Q: How does a binder grip a helical surface where leucine and isoleucine lie among charged side chains? The target is a four-helix bundle protein from unclassified Acidobacteriota, and the binder is a nanobody.

Target sequence: MGEEAELLKARSMKFALDVCALIKQLPYEEPGPTVRRQLAKSSTSVAFNYRAACRGRSHAEYTAKIGVVAEESDETLGWLECIEAAKLISQTKLADLLQEAKELCAIFSASYGTARRKEGGNSR

Starting binder: DVQLVESGGGLVQPGGSLRLSCAASGFTFSRGIMSWFRQAPGKEREFIGAIFVNDGRTYYADSEKGRFTISRDNSKNTLYLQMNSLRPEDTAVYYCAAFVPLPDSEKPFKIYWGQGTLVTVSS

Structure prediction before any mutation:
Amino acid sequence: MGEEAELLKARSMKFALDVCALIKQLPYEEPGPTVRRQLAKSSTSVAFNYRAACRGRSHAEYTAKIGVVAEESDETLGWLECIEAAKLISQTKLADLLQEAKELCAIFSASYGTARRKEGGNSR
Amino acid sequence: DVQLVESGGGLVQPGGSLRLSCAASGFTFSRGIMSWFRQAPGKEREFIGAIFVNDGRTYYADSEKGRFTISRDNSKNTLYLQMNSLRPEDTAVYYCAAFVPLPDSEKPFKIYWGQGTLVTVSS
């Protein structure tokens, strides 16, 4: 848990920084500014909410915060898929980051599912 | 199959320097993370820092004060930890780790660990 958390904090922070660098390449005309703003927000939210989840003092607090991380990682993936579909940034420049978003989304979705099962075992 | 073998540990005087190596084999994932941890006697394993395989960018623990530098030789698939200005409190077993994404598996990642190499800092 502790070692895994340290590596995921590093990974999600780098991801947010890489997204922020990528979106500088978006066009000045719409939808460029809108996508830029949304991705800056969602990608940094992944990183900072994951740090907050790791500081949680209860399982319930961790579960709630990791749920936010999973949601924001899915939103980040969705905006990157929009960039790909609309061809706003070349595939060569986008490919590695799109793959990273898919992997982080899978990791955080699995983390949330595990946390829910441990908490949900008390419900019927 | 991923294997990590640390080397370079030993006895060093306070103020000295030491370079640790971690030879990695079976690690072909272009998007992984290699990292250094350490475990002092009676303490939990502590994160030192990480390097991203894809671009070589480094990330260090908040507590790290710049005495340690992580680097990687891509041609030899070898991770390094340069330790300077060593202190007795740096005495620990130092571990190399690889964080490998496994997107098609039930558990979507795996962390591989080396055996560790002992660094002792004393006069």

A: It has to cover nonpolar surface while accommodating the nearby charges. All structures and outcomes here are computed predictions, untested by experiment. Numbering is sequential along each chain rather than by an antibody scheme, and mutations are always in the binder.

Q: The first trial changes valine 53 to proline in CDR2, where Val53 has no stable target contact. How does affinity change?

A: It probably falls sharply. No reliable binding pose emerges, and the contacts don't explain why.

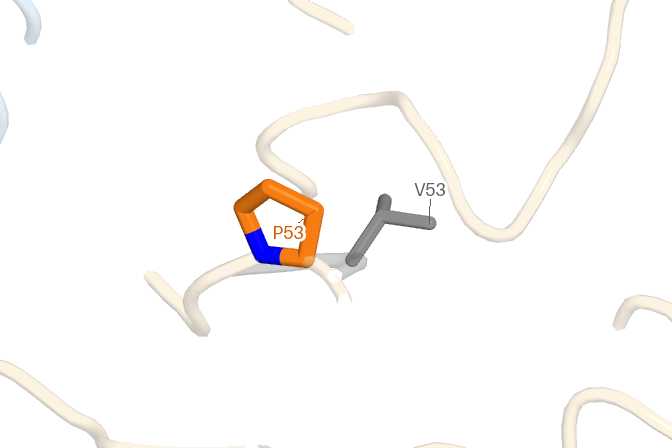
Valine 53 to proline, overlaid on the earlier pose, with old side chain gray, new orange, and target residues, blue in other close-ups, too distant to draw. Dashes in these pictures mark polar contacts in a single prediction; a bond that most other predictions lack is treated as absent in the text.

Q: In CDR1, Arg31 forms salt bridges with target Glu100 and Glu103, near the like-charged Arg11. Is arginine 31 to tyrosine worse at binding?

A: Yes, it is predicted to be far worse, with no dependable pose. Losing those charge pairs may be responsible.

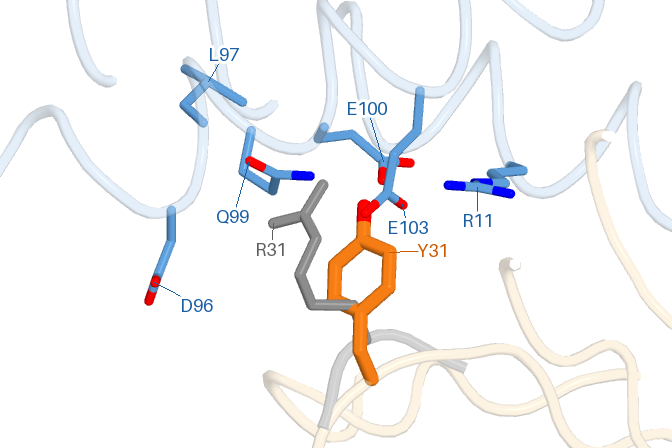
Arginine 31 to tyrosine, overlaid on the earlier pose near target Arg11, Glu100 and Glu103.

Q: Asn54 in CDR2 just grazes target Lys14. Is asparagine 54 to threonine likely to strengthen binding?

A: No, it probably weakens it greatly. The binder's placement becomes uncertain, which so light a contact hardly explains.

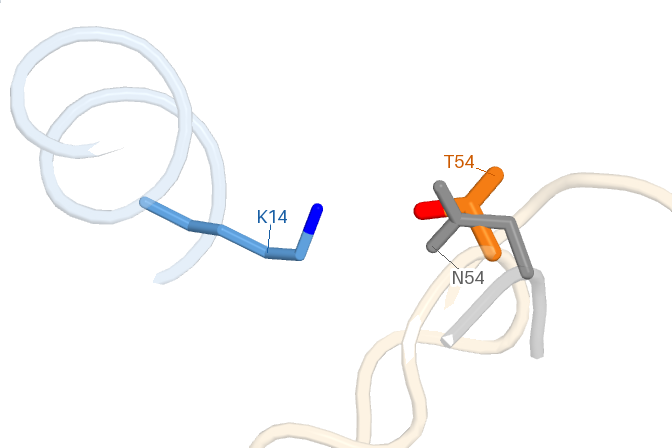
Asparagine 54 to threonine, overlaid on the earlier pose near target Lys14.

Q: Ile33 in CDR1 rests against target Arg11. How does isoleucine 33 to tyrosine rate?

A: Very harmful, most likely. No convincing complex forms, perhaps because the rigid ring is too bulky here.

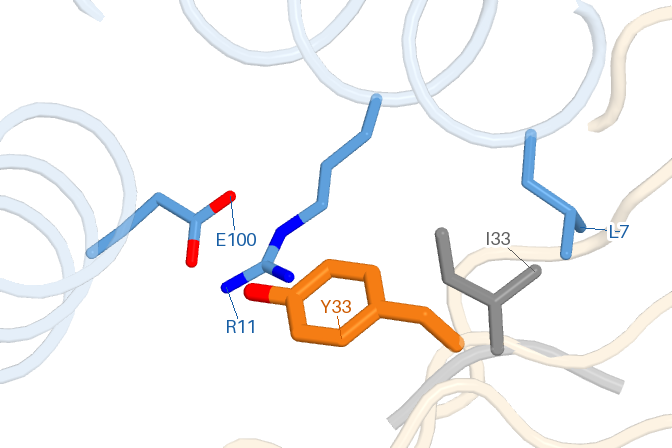
Isoleucine 33 to tyrosine, with target Leu7, Arg11 and Glu100.

Q: Pro101 in CDR3 lies against target Glu103. What does proline 101 to aspartate do to affinity?

A: It probably lowers it steeply, leaving no trustworthy pose. A carboxylate beside Glu103 would plausibly be repelled. The starting sequence remains the working design.

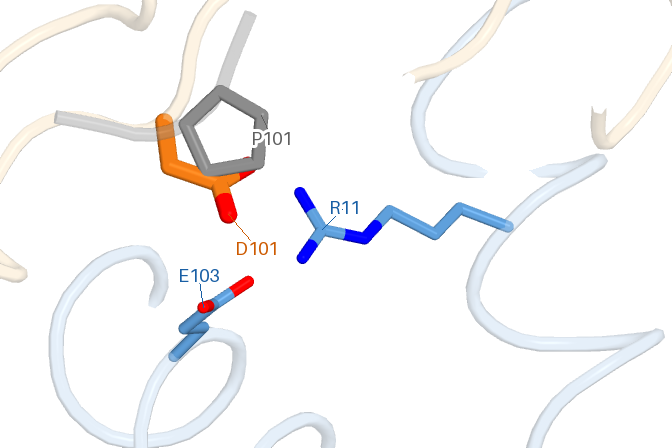
Proline 101 to aspartate, overlaid on the earlier pose near target Arg11 and Glu103.

Q: Phe109 in CDR3 contacts target Glu4 and Ile107. Does phenylalanine 109 to tyrosine bind worse than the working design?

A: No, it is predicted to bind better, and it is kept. The ring retains both contacts and gains a hydrogen bond to Glu4. Tyrosine seems suited to this border between nonpolar and charged surface.

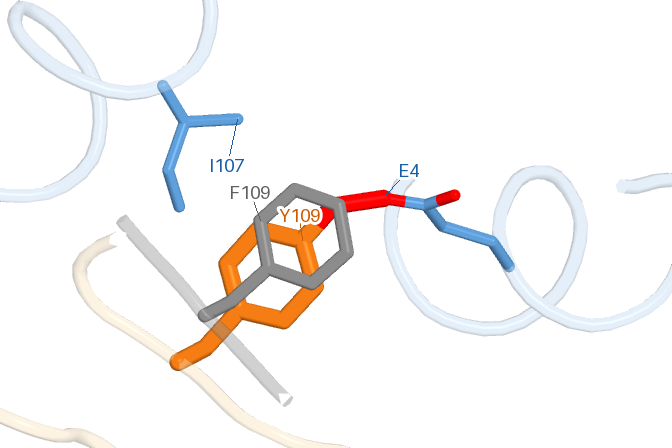
Phenylalanine 109 to tyrosine, with target Glu4 and Ile107.

Q: Binder Ile33 touches target Arg11, while Phe52 in CDR2 covers target Ala10, Arg11 and Lys14. Are isoleucine 33 to leucine and phenylalanine 52 to leucine together likely to strengthen binding?

A: No, they probably weaken it severely, and the pose is unresolved. Leucine may cover the helix less well than a broad ring, but neither mutation can be blamed individually.

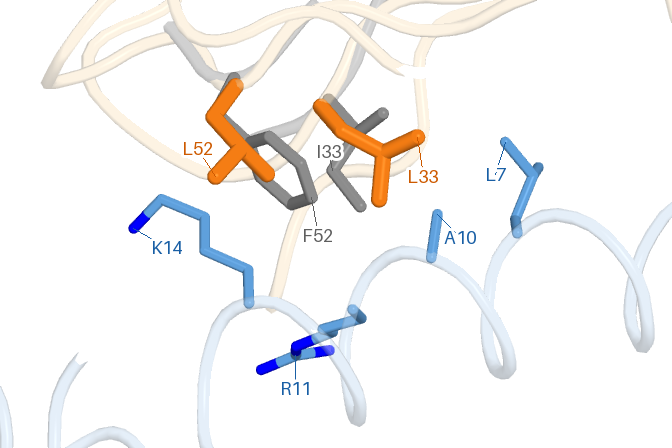
Isoleucine 33 to leucine and phenylalanine 52 to leucine, overlaid on the earlier pose near target Leu7, Ala10, Arg11 and Lys14.

Q: With binder Ile33 still against target Arg11, how would you rate isoleucine 33 to methionine?

A: Beneficial, most likely, so it joins the working design. Met33 reaches target Leu7 as well as Arg11, and binder Lys107 gains a salt bridge to target Glu4. A flexible, unbranched chain may fit where tyrosine cannot.

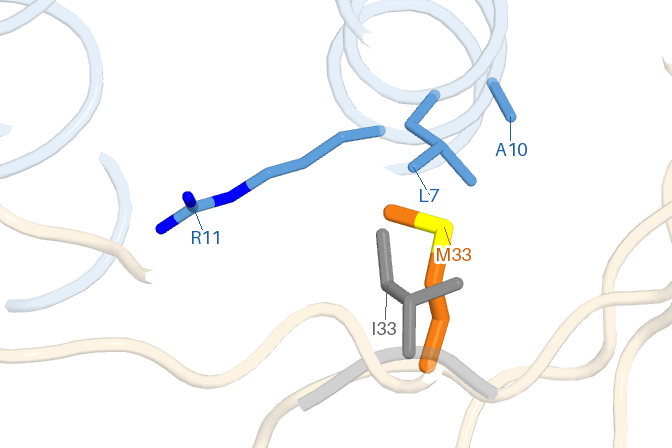
Isoleucine 33 to methionine, with target Leu7, Ala10 and Arg11.

Q: Arg57 in CDR2 makes a salt bridge with target Asp18. How does arginine 57 to serine affect affinity?

A: It probably raises it, and serine carries forward. The bridge disappears and Ser57 only brushes target Lys14, so the new contacts don't explain the gain. Removing a long, positive side chain from around Lys14 might help.

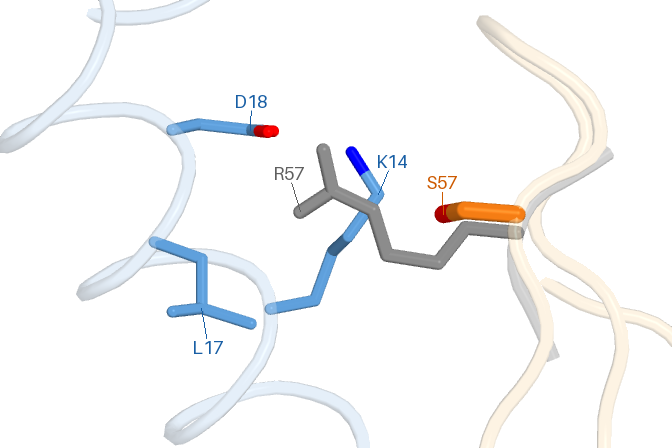
Arginine 57 to serine, with target Lys14, Leu17 and Asp18.

Q: Lys107 in CDR3 pairs with target Glu4. Is lysine 107 to arginine worse at binding?

A: No, it is predicted to be about equivalent, and lysine stays. Arg107 finds no lasting partner, suggesting that this salt bridge contributes little.

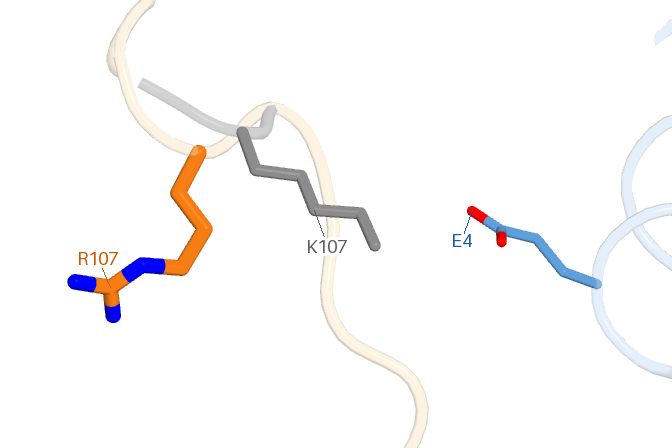
Lysine 107 to arginine, with target Glu4.

Q: Binder Asn54 now hydrogen-bonds to target Lys14. Should asparagine 54 to glutamate strengthen binding?

A: No, it probably weakens it, so asparagine remains. Glu54 loses the bond and sits near target Asp18 and Asp96, where repulsion is plausible. With threonine also faring poorly, asparagine's shape may matter too.

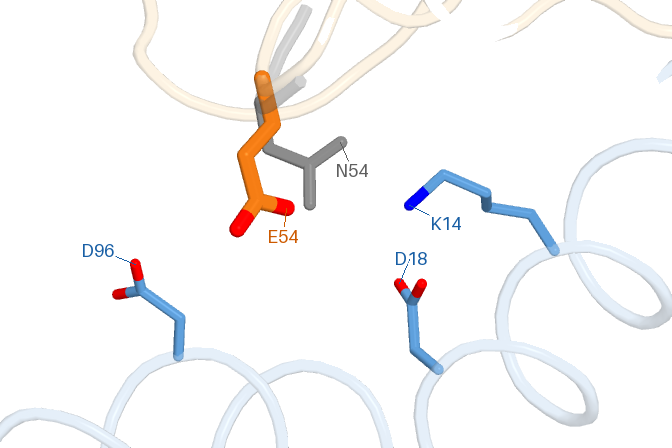
Asparagine 54 to glutamate, with target Lys14, Asp18 and Asp96.

Q: Binder Val53 still lacks a stable contact, and Pro101 now only skims target Arg11 and Glu103. How do valine 53 to proline and proline 101 to isoleucine rate together?

A: Beneficial, most likely, and both are kept. Ile101 settles against Arg11 and Glu103, while Pro53 has no regular partner. Binder Ser57 gains a hydrogen bond to target Lys14, binder Phe99 reaches target Ile107, and binder Glu106 pairs with target Arg117. Binder Arg31 loses its salt bridges, along with its closeness to target Arg11.

Better CDR3 packing could explain the gain, though the isoleucine is never tried alone. Pro53 fares badly by itself in the starting design, so its effect apparently depends on the surrounding sequence.

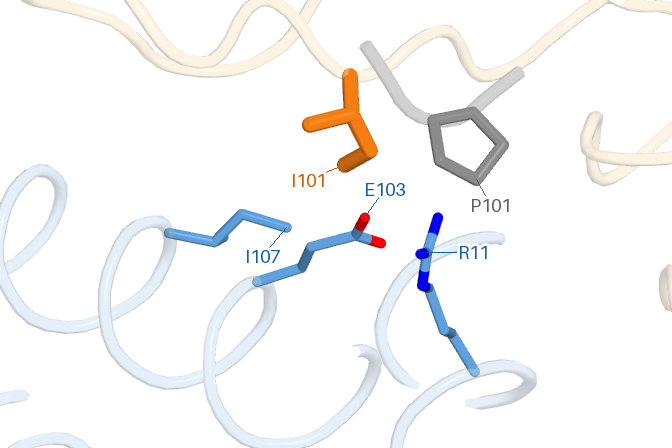
Proline 101 to isoleucine, with target Arg11, Glu103 and Ile107.

Q: Phe99 in CDR3 nestles among target Leu7, Leu8, Arg11 and Ile107. How does phenylalanine 99 to tyrosine change affinity?

A: It probably lowers it greatly, so phenylalanine stays. Tyr99 retains only Leu7, and binder Ser57, Ile101 and Pro108 lose their respective contacts with target Lys14, Glu103 and Ala106. This largely nonpolar spot may offer a hydroxyl neither room nor a partner.

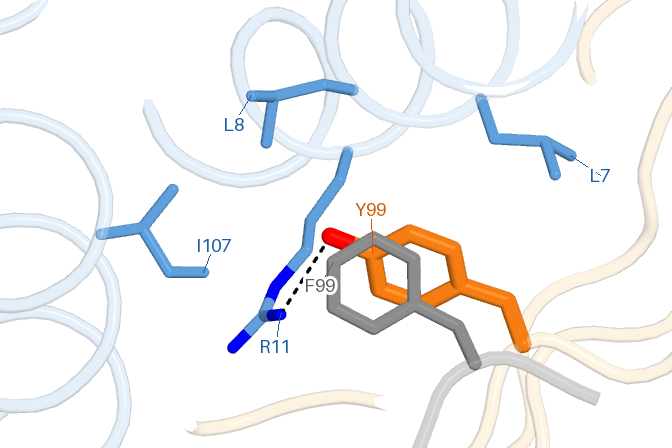
Phenylalanine 99 to tyrosine, with target Leu7, Leu8, Arg11 and Ile107.

Q: Asp55 in CDR2 pairs with target Lys14, near the like-charged Asp18. Binder Tyr109 lies against target Glu4 and Ile107, hydrogen-bonding to the former. Is a variant combining aspartate 55 to tyrosine and tyrosine 109 to serine a worse binder?

A: Yes, it is predicted to be much worse, and neither mutation is kept. Tyr55 has no steady partner, while Ser109 keeps the hydrogen bond and the Ile107 contact but stops packing against Glu4. Binder Arg31 returns to target Glu100 and Arg11 and touches Gln99. The framework's Phe37, Arg45 and Phe47 lose their packing against target Leu7, Glu3 and Glu6, respectively. The missing salt bridge, the missing ring or both could be responsible.

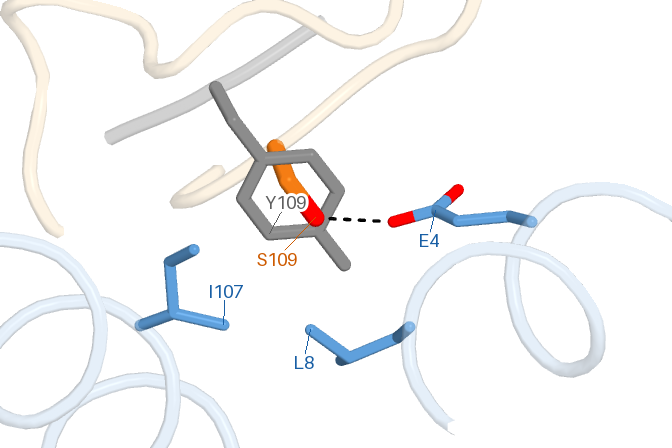
Tyrosine 109 to serine, with target Glu4, Leu8 and Ile107.

Q: Binder Phe99 contacts target Leu7, Leu8, Arg11 and Ile107, and binder Tyr109 meets target Glu4 and Ile107. Are phenylalanine 99 to lysine and tyrosine 109 to leucine together likely to strengthen binding?

A: No, they probably weaken it drastically, leaving no credible pose. Lysine would bring charge among nonpolar residues and near Arg11, while leucine cannot make tyrosine's hydrogen bond. The trial doesn't separate these effects.

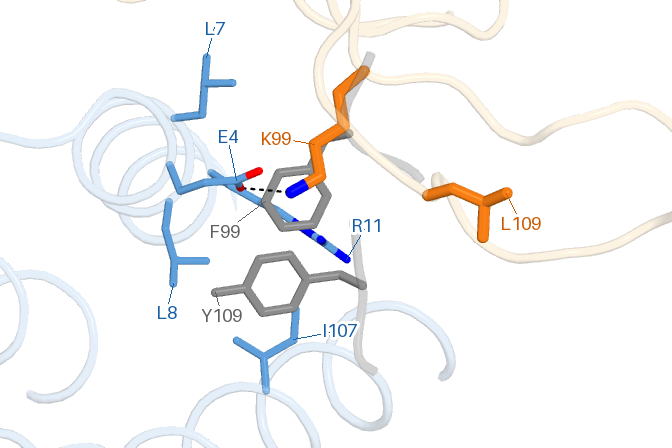
Phenylalanine 99 to lysine and tyrosine 109 to leucine, with target Glu4, Leu7, Leu8, Arg11 and Ile107.

Q: Which design is best overall?

A: The one carrying Met33, Pro53, Ser57, Ile101 and Tyr109. It is predicted to bind far better than the start, with a confidently modelled interface.

Final binder: DVQLVESGGGLVQPGGSLRLSCAASGFTFSRGMMSWFRQAPGKEREFIGAIFPNDGSTYYADSEKGRFTISRDNSKNTLYLQMNSLRPEDTAVYYCAAFVILPDSEKPYKIYWGQGTLVTVSS

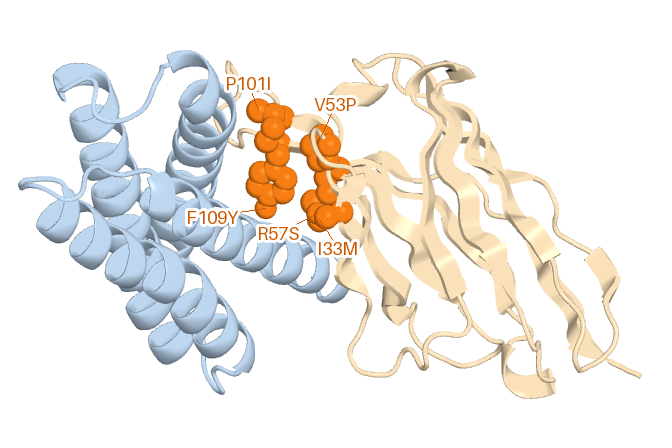
The final complex, with target pale blue, binder pale orange and side chains that differ from the start as orange spheres.

Q: What does this target want from a binder?

A: The predictions favor a nonpolar center, with binder Phe99, a flexible Met33 and Ile101 (introduced alongside Pro53) together covering target Leu7, Leu8, Arg11 and Ile107. Binder Phe52 and the framework aromatics extend that cover along the first helix. At the edges, they favor a hydrogen-bonding ring, Tyr109, against target Glu4, and short polar or acidic side chains at binder positions 54, 55 and 57 around target Lys14.

They disfavor a hydroxyl at binder position 99, tyrosine at 31 or 33, threonine at 54, and negative charge at 54 or 101, close to the target's acidic residues. A salt bridge alone is a poor guide here, since some disappear with no predicted loss of binding.